# Side-chain requirements of a minibinder against Vigna RPM1

A binding site built largely from β-strands poses a mixed chemical problem. Exposed backbone groups need hydrogen-bond partners, while aromatic, small polar and charged side chains lie close together, and any polar group stripped of water needs something in return. The target here was such a site on the disease resistance protein RPM1 from Vigna, in a sequence that may represent a single domain.

Target sequence: MDSLKGALGGNPCLRSLWIGKMDAECFPNEGLLPLSLTSLAISHCRNLKELDYKGLHQLSSLKTLSLCLCSNLQCLPEEGLPKSVSYLEIGECPLLKERCQKEGGKDWKKIAHIVTVKIW

Starting minibinder, 91 residues: QKKKKKMTEEEAIAFAFDAIYFVSKGLPEDDDFIFFSENGEVFQLSSKEAKKIAEKVLEKYGNDMEKLKELFKKYGFPKPFYELIEKKLNQ

All structures and binding outcomes were computed, and none was measured. Each round applied mutations to the working design, the best binder up to that point, and was judged against it. Mutations always refer to the binder.

## Round 1: D32V/F77Y

Binder D32, in strand 1, hydrogen-bonded to target N11, touched L14 and paired its backbone with S16; binder loop residue F77 lay against target H44. The D32V/F77Y form was predicted to grip the target more tightly and became the working design.

V32 gave up target N11 but added packing on L17 and a backbone hydrogen bond to W18, while Y77 reached target L69 as well as H44. Valine's preference for strands may have firmed the pairing, although neither mutation was tested alone.

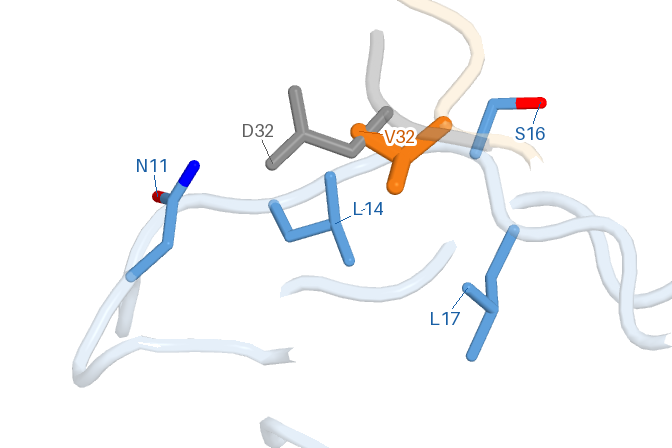
D32V with target N11, L14, S16 and L17, showing the old side chain in gray, the new one in orange and target residues in blue. Throughout, dashed lines are the polar contacts of just the one model drawn; the text counts only contacts that most of the models share.

## Round 2: Y21M/F35A

Binder Y21, in helix 1, packed against and hydrogen-bonded to target E89 and W120; F35, in strand 1, rested on target W18 and K21. In the Y21M/F35A variant, predicted recognition was poorer than in the working design, and the pair was discarded.

M21 only grazed target C68 and W120, and A35 retained only target W18. Losing either ring could have been responsible.

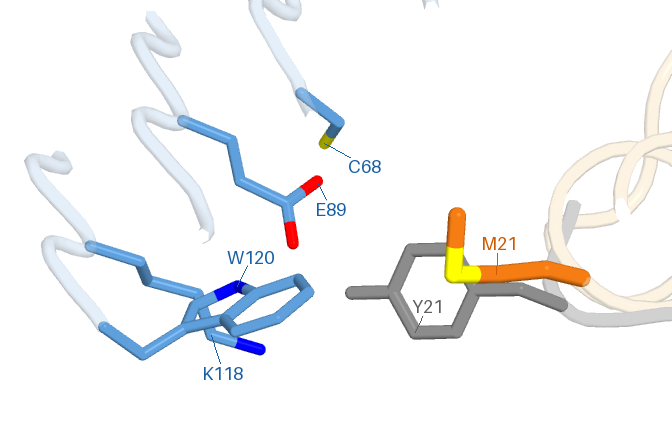
Y21M with target C68, E89, K118 and W120.

## Round 3: F35Q/G76S

Binder F35 contacted target W18 and K21, whereas loop residue G76 merely brushed target H44 and R46. Here F35Q/G76S lowered predicted binding and was not kept.

Q35 lost target K21, S76 remained marginal, and neighbouring Y77 lost target L69. Glutamine probably replaced the ring's flat nonpolar surface poorly, though serine may also have constrained the loop.

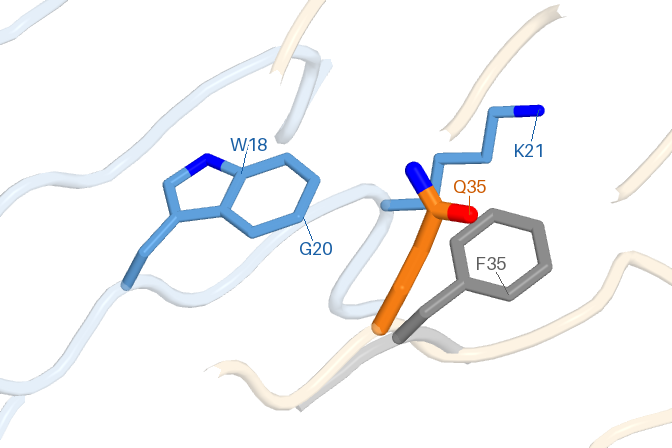
F35Q with target W18, G20 and K21.

## Round 4: A14L/Y21W

In helix 1, the backbone of binder A14 hydrogen-bonded to target K21, and Y21 engaged target E89 and W120. Given A14L/Y21W, computed binding dropped sharply, and the working design stood.

No reliable bound arrangement emerged, so contacts could not explain the loss. Crowding by either larger side chain was one possibility.

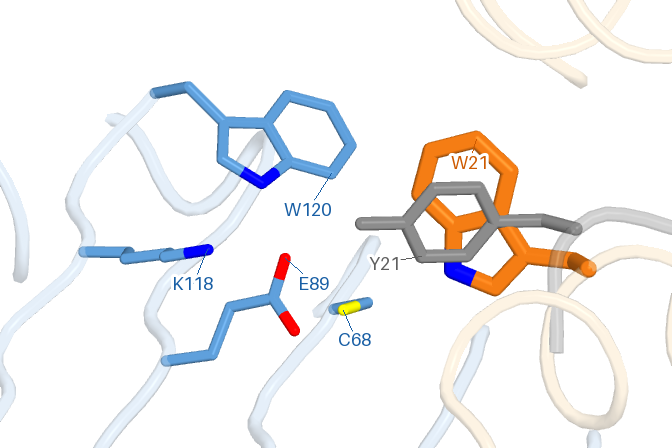
Y21W with target C68, E89, K118 and W120.

## Round 5: K2Q/Y21F

Binder loop residue K2 had no lasting contact, while Y21 hydrogen-bonded to target E89 and W120. When K2Q/Y21F was tried, modelled binding fell, and both mutations were dropped.

F21 packed against target C68 and W120 but made neither hydrogen bond. Since Q2 also stayed clear of the target, the missing tyrosine hydroxyl was the likelier cause.

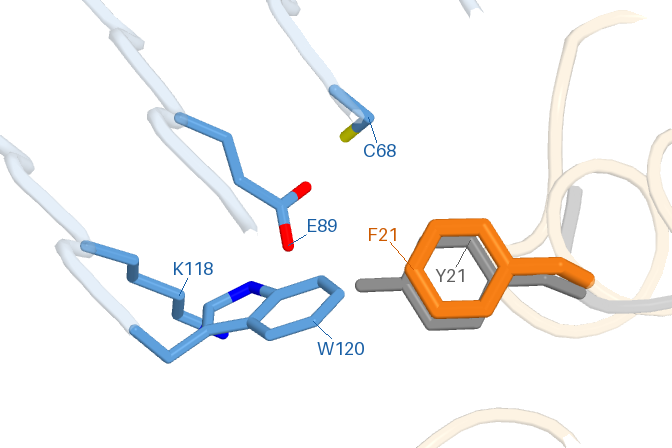
Y21F with target C68, E89, K118 and W120.

## Round 6: D18N/F81Y

Binder D18, in helix 1, touched target W18 and hydrogen-bonded to S43; F81, in helix 4, lay on target L69 and W120. The D18N/F81Y form was predicted to grip less tightly and was set aside.

The binder shifted on the target, with N18 losing the bond to target S43 and Y81 keeping only target W120. This round alone could not apportion the loss.

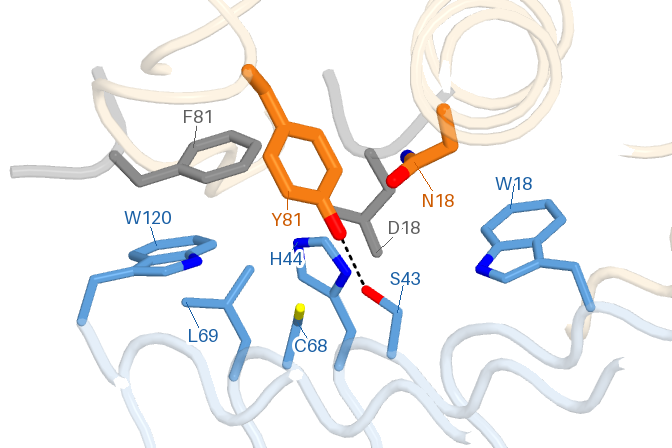
D18N and F81Y with target W18, S43, H44, C68, L69 and W120.

## Round 7: F81Y

Binder F81, against target L69 and W120, was next mutated alone. In the F81Y variant, predicted recognition improved, and it became the working design.

Y81 kept both partners. Binder D18 exchanged its bond to target S43 for contacts with target K21 and H44, and binder A19 met target W18. With no new hydrogen bond at Y81, the benefit may have come from a subtle reseating. The comparison also implicated D18N in the preceding loss, suggesting that the carboxylate mattered.

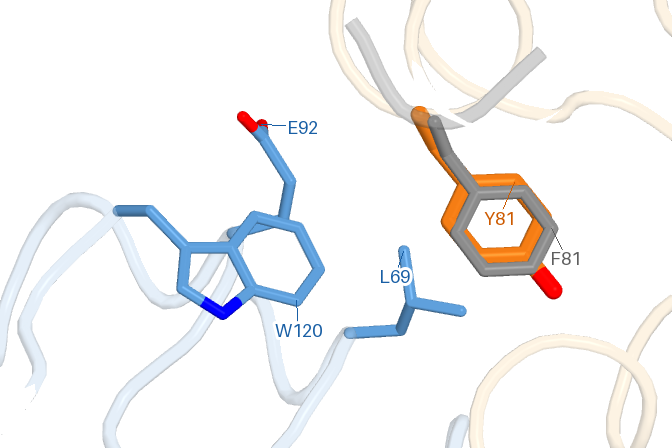
F81Y with target L69, E92 and W120.

## Round 8: F15L/F22Y

In helix 1, binder F15 touched target W18, and F22 covered target W18, A41, S66 and C68. Here F15L/F22Y greatly lowered predicted binding and was rejected.

L15 still met target W18, but Y22 reached only target W18 and A41, and binder D18 lost target K21 and H44. The helix may have settled differently, through either mutation or their combination.

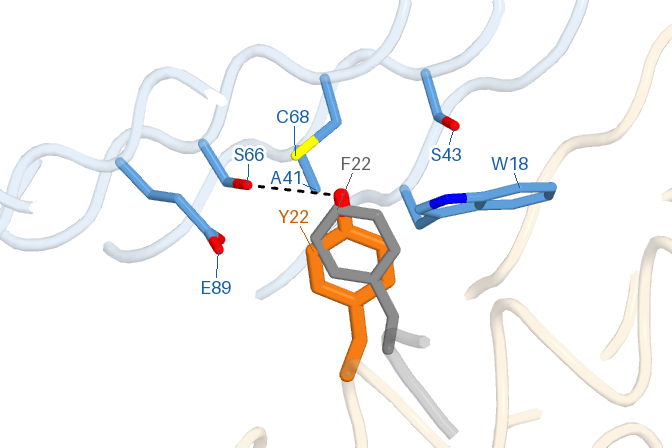
F22Y with target W18, A41, S43, S66, C68 and E89.

## Round 9: F35L

Binder F35 now spanned target W18, G20 and K21. Given F35L, computed binding dropped steeply, so phenylalanine stayed.

L35 touched the same residues, so its own contacts did not explain the loss. Binder D18, however, parted from target K21 and H44, suggesting that the flat ring supported the surrounding interface in a way that branched leucine could not.

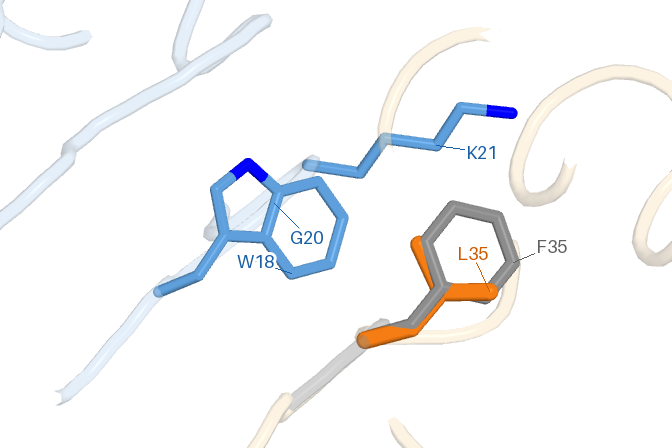
F35L with target W18, G20 and K21.

## Round 10: F36I

Binder F36, in strand 1, nestled among target L4, I19, K21 and M22, its backbone bonded to G20. When F36I was tried, modelled binding fell far below that of the working design, which was retained.

I36 held only target L4 and I19 and lost the backbone bond. Isoleucine ordinarily suits strands, but it apparently lacked the reach to secure this end of the pairing.

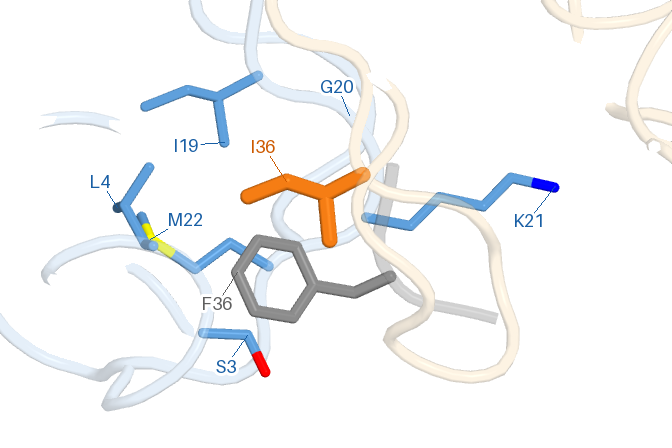
F36I with target S3, L4, I19, G20, K21 and M22.

## Round 11: F36D

The same ring, packed among target L4, I19, K21 and M22, was replaced by aspartate. The F36D form was predicted to grip far less tightly and was discarded.

The binder could not be placed with confidence, leaving no contacts to interpret. A short carboxylate would probably pay heavily for shedding water in such nonpolar surroundings.

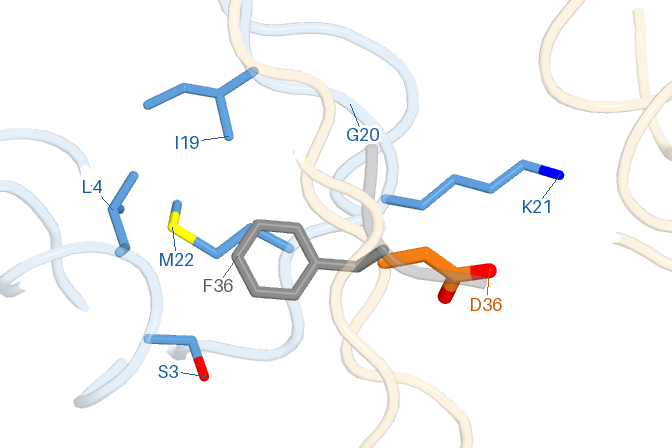
F36D with target S3, L4, I19, G20, K21 and M22.

## Round 12: F22Q/F36Y

Binder F22 covered target W18, A41, S66 and C68, and F36 contacted target L4, I19, K21 and M22. In the F22Q/F36Y variant, predicted recognition was much poorer, and neither mutation was kept.

Q22 packed only against target W18; Y36 preserved its backbone bond but lost target L4. Both changes added polarity and reduced packing, so either may have contributed.

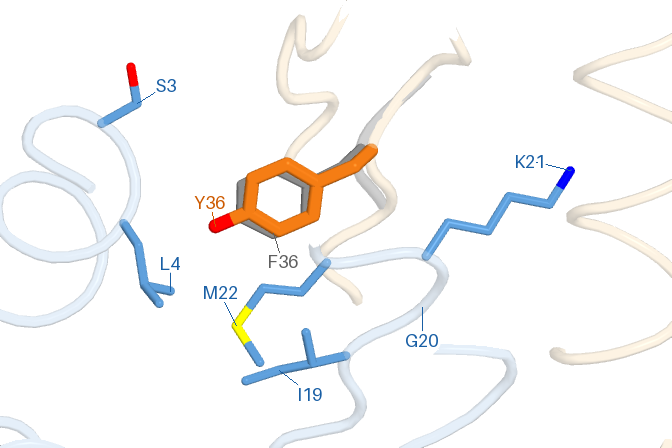
F36Y with target S3, L4, I19, G20, K21 and M22.

## Round 13: F22L/P80H

Binder F22 lay across the patch from target W18 to C68, while P80, in helix 4, touched target E92. Here F22L/P80H lowered predicted binding severely and was rejected.

L22 retained only target W18, and H80 traded target E92 for W120. Leucine, like glutamine, seemed unable to cover the patch, although removing proline could also have disturbed helix 4.

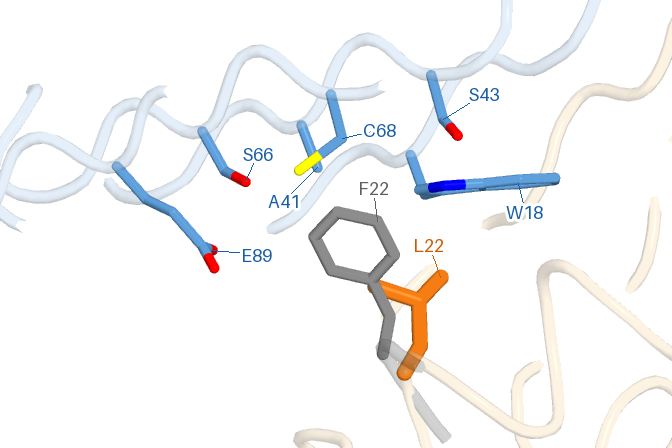
F22L with target W18, A41, S43, S66, C68 and E89.

## Round 14: V32L/V42N

Binder V32 touched target L14 and paired with the backbone of S16 and W18; V42, in strand 2, rested on target S3. Given V32L/V42N, computed binding dropped sharply, leaving the working design unchanged.

L32 kept the pairing and added target L17, and N42 hydrogen-bonded to target S3. These local contacts did not explain the loss, though binder D18 again left target K21 and H44. Both replacements favor strands less than valine does, which may have mattered.

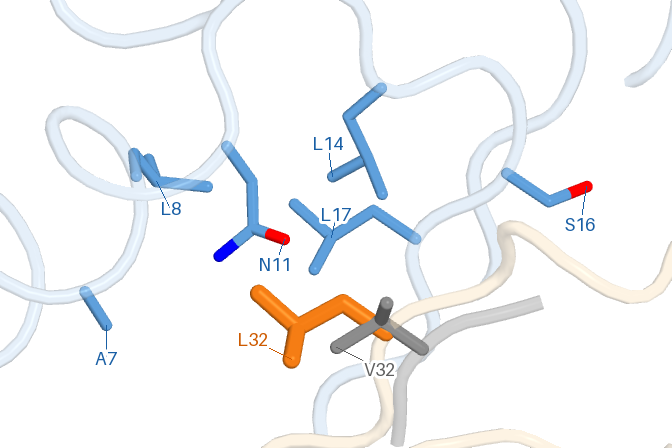
V32L with target A7, L8, N11, L14, S16 and L17.

## Round 15: A19R

Binder A19, in helix 1, sat against target W18. When A19R was tried, modelled binding fell steeply, and alanine was retained.

R19 still touched target W18, but binder F15 no longer did, and binder D18 lost its packing on target K21 and H44. The long, charged side chain probably crowded the residues around the tryptophan.

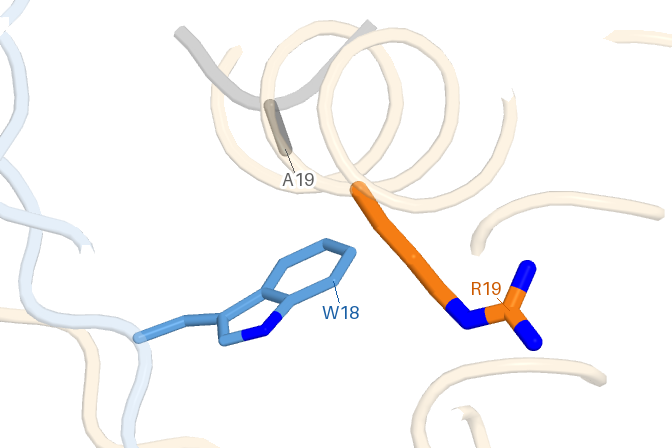
A19R with target W18.

## Round 16: E38K/L84R

Binder loop residue E38 formed a salt bridge with target K21, and L84, in helix 4, leaned on target W120. The E38K/L84R form was predicted to grip far less tightly and was dropped.

K38 found no stable partner, and R84 left the tryptophan to lie near target K118. Both mutations put positive charge in the vicinity of target lysines, making unfavorable electrostatics a plausible shared cause.

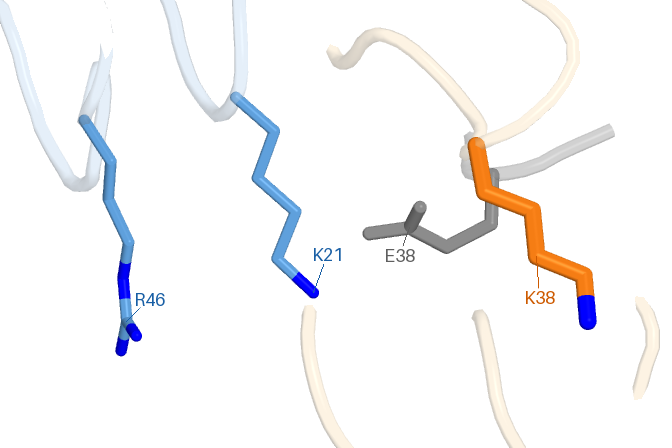
E38K with target K21 and R46.

## Round 17: D30Q/F33W

Binder loop residue D30 skimmed target L14, R15 and S16, while F33, in strand 1, contacted target W18. In the D30Q/F33W variant, predicted recognition was about equal to that of the working design, which stayed in place.

Q30 lightly touched target S16, and W33 maintained the packing on target W18. Both positions appeared tolerant, unless opposing effects cancelled.

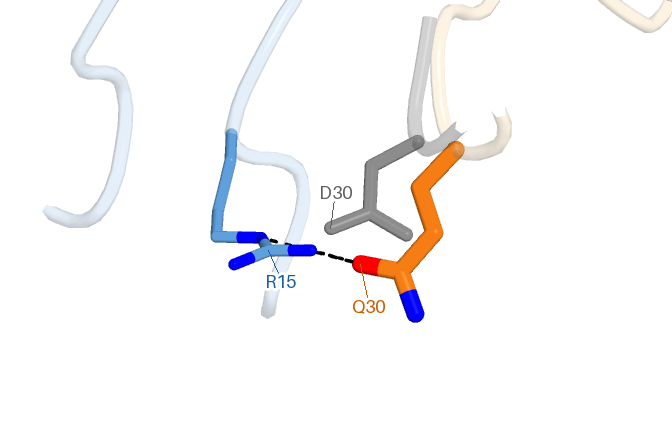
D30Q with target R15.

## Round 18: F22Y/D31K

Binder F22 covered target W18, A41, S66 and C68, and loop residue D31 touched and hydrogen-bonded to target S16. Here F22Y/D31K raised predicted binding, and both mutations entered the working design.

Y22 kept all of that packing and added a hydrogen bond to target S66; K31 preserved the contacts with target S16. The new bond was a plausible benefit, but the charge reversal could also have helped. Y22 had made no such bond alongside F15L in round 8, so its value probably depended on context.

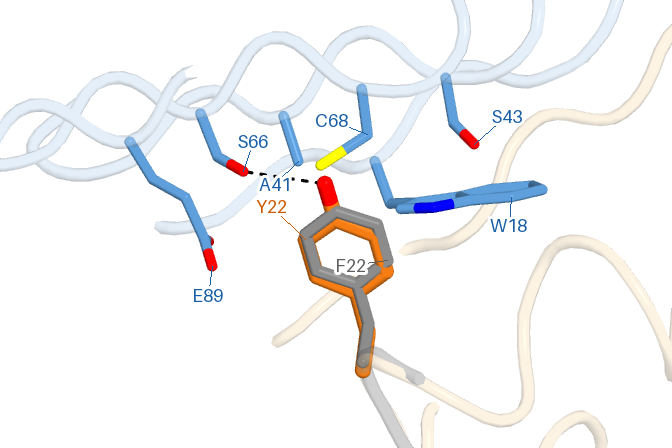
F22Y with target W18, A41, S43, S66, C68 and E89.

## Round 19: K2E/F35L

Binder K2 just reached target S3, and F35 spanned target W18, G20 and K21. Given K2E/F35L, computed binding dropped, and the pair was not kept.

E2 had no lasting contact, L35 lost target G20, binder D18 lost target H44, and binder A19 lost target W18. As F35L alone had been unfavorable, it was the likelier cause.

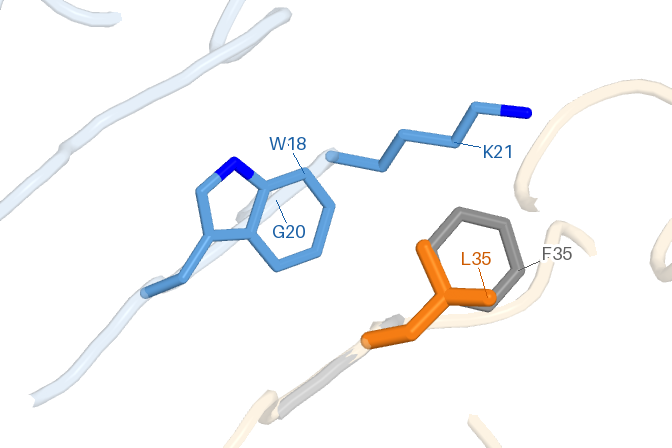
F35L with target W18, G20 and K21.

## The design carrying F22Y/D31K/D32V/F77Y/F81Y

The best design overall came from round 18. Its predicted binding was far better than that of the starting binder, and its interface was modelled with confidence.

Final sequence: QKKKKKMTEEEAIAFAFDAIYYVSKGLPEDKVFIFFSENGEVFQLSSKEAKKIAEKVLEKYGNDMEKLKELFKKYGYPKPYYELIEKKLNQ

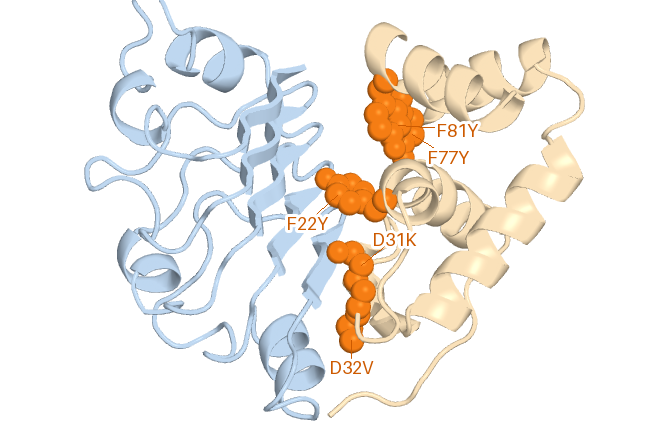
The final complex, with the target in pale blue, the binder in pale orange and side chains that differ from the start as orange spheres.

## What the target wants from a binder

The predictions favored a binder strand paired with the backbone of target S16, W18 and G20. It carried valine at 32, isoleucine at 34 (never varied) against target L4, L8 and L17, and phenylalanines at 35 and 36. Hydrophobicity alone seemed insufficient, since F35L and F36I each sharply weakened predicted binding.

Around target W18, they favored a close-fitting helix with phenylalanine at 15, a small residue at 19 and aspartate at 18, whose contacts with target K21 and H44 disappeared in many poorer variants. Tyrosine was preferred at 21, bonding to target E89, and in the final context at 22, bonding to target S66. Binder Y77, Y81 and L84 covered target H44, L69 and W120, with the benefit isolated only for Y81.

The predictions argued against losing the rings at 21, 22, 35 or 36, neutralizing binder D18, placing arginine at 19 or burying a carboxylate at 36. On the evidence of paired mutations, they also disfavored replacing the strand valines at 32 and 42, and bringing positive charge toward target K21 and K118.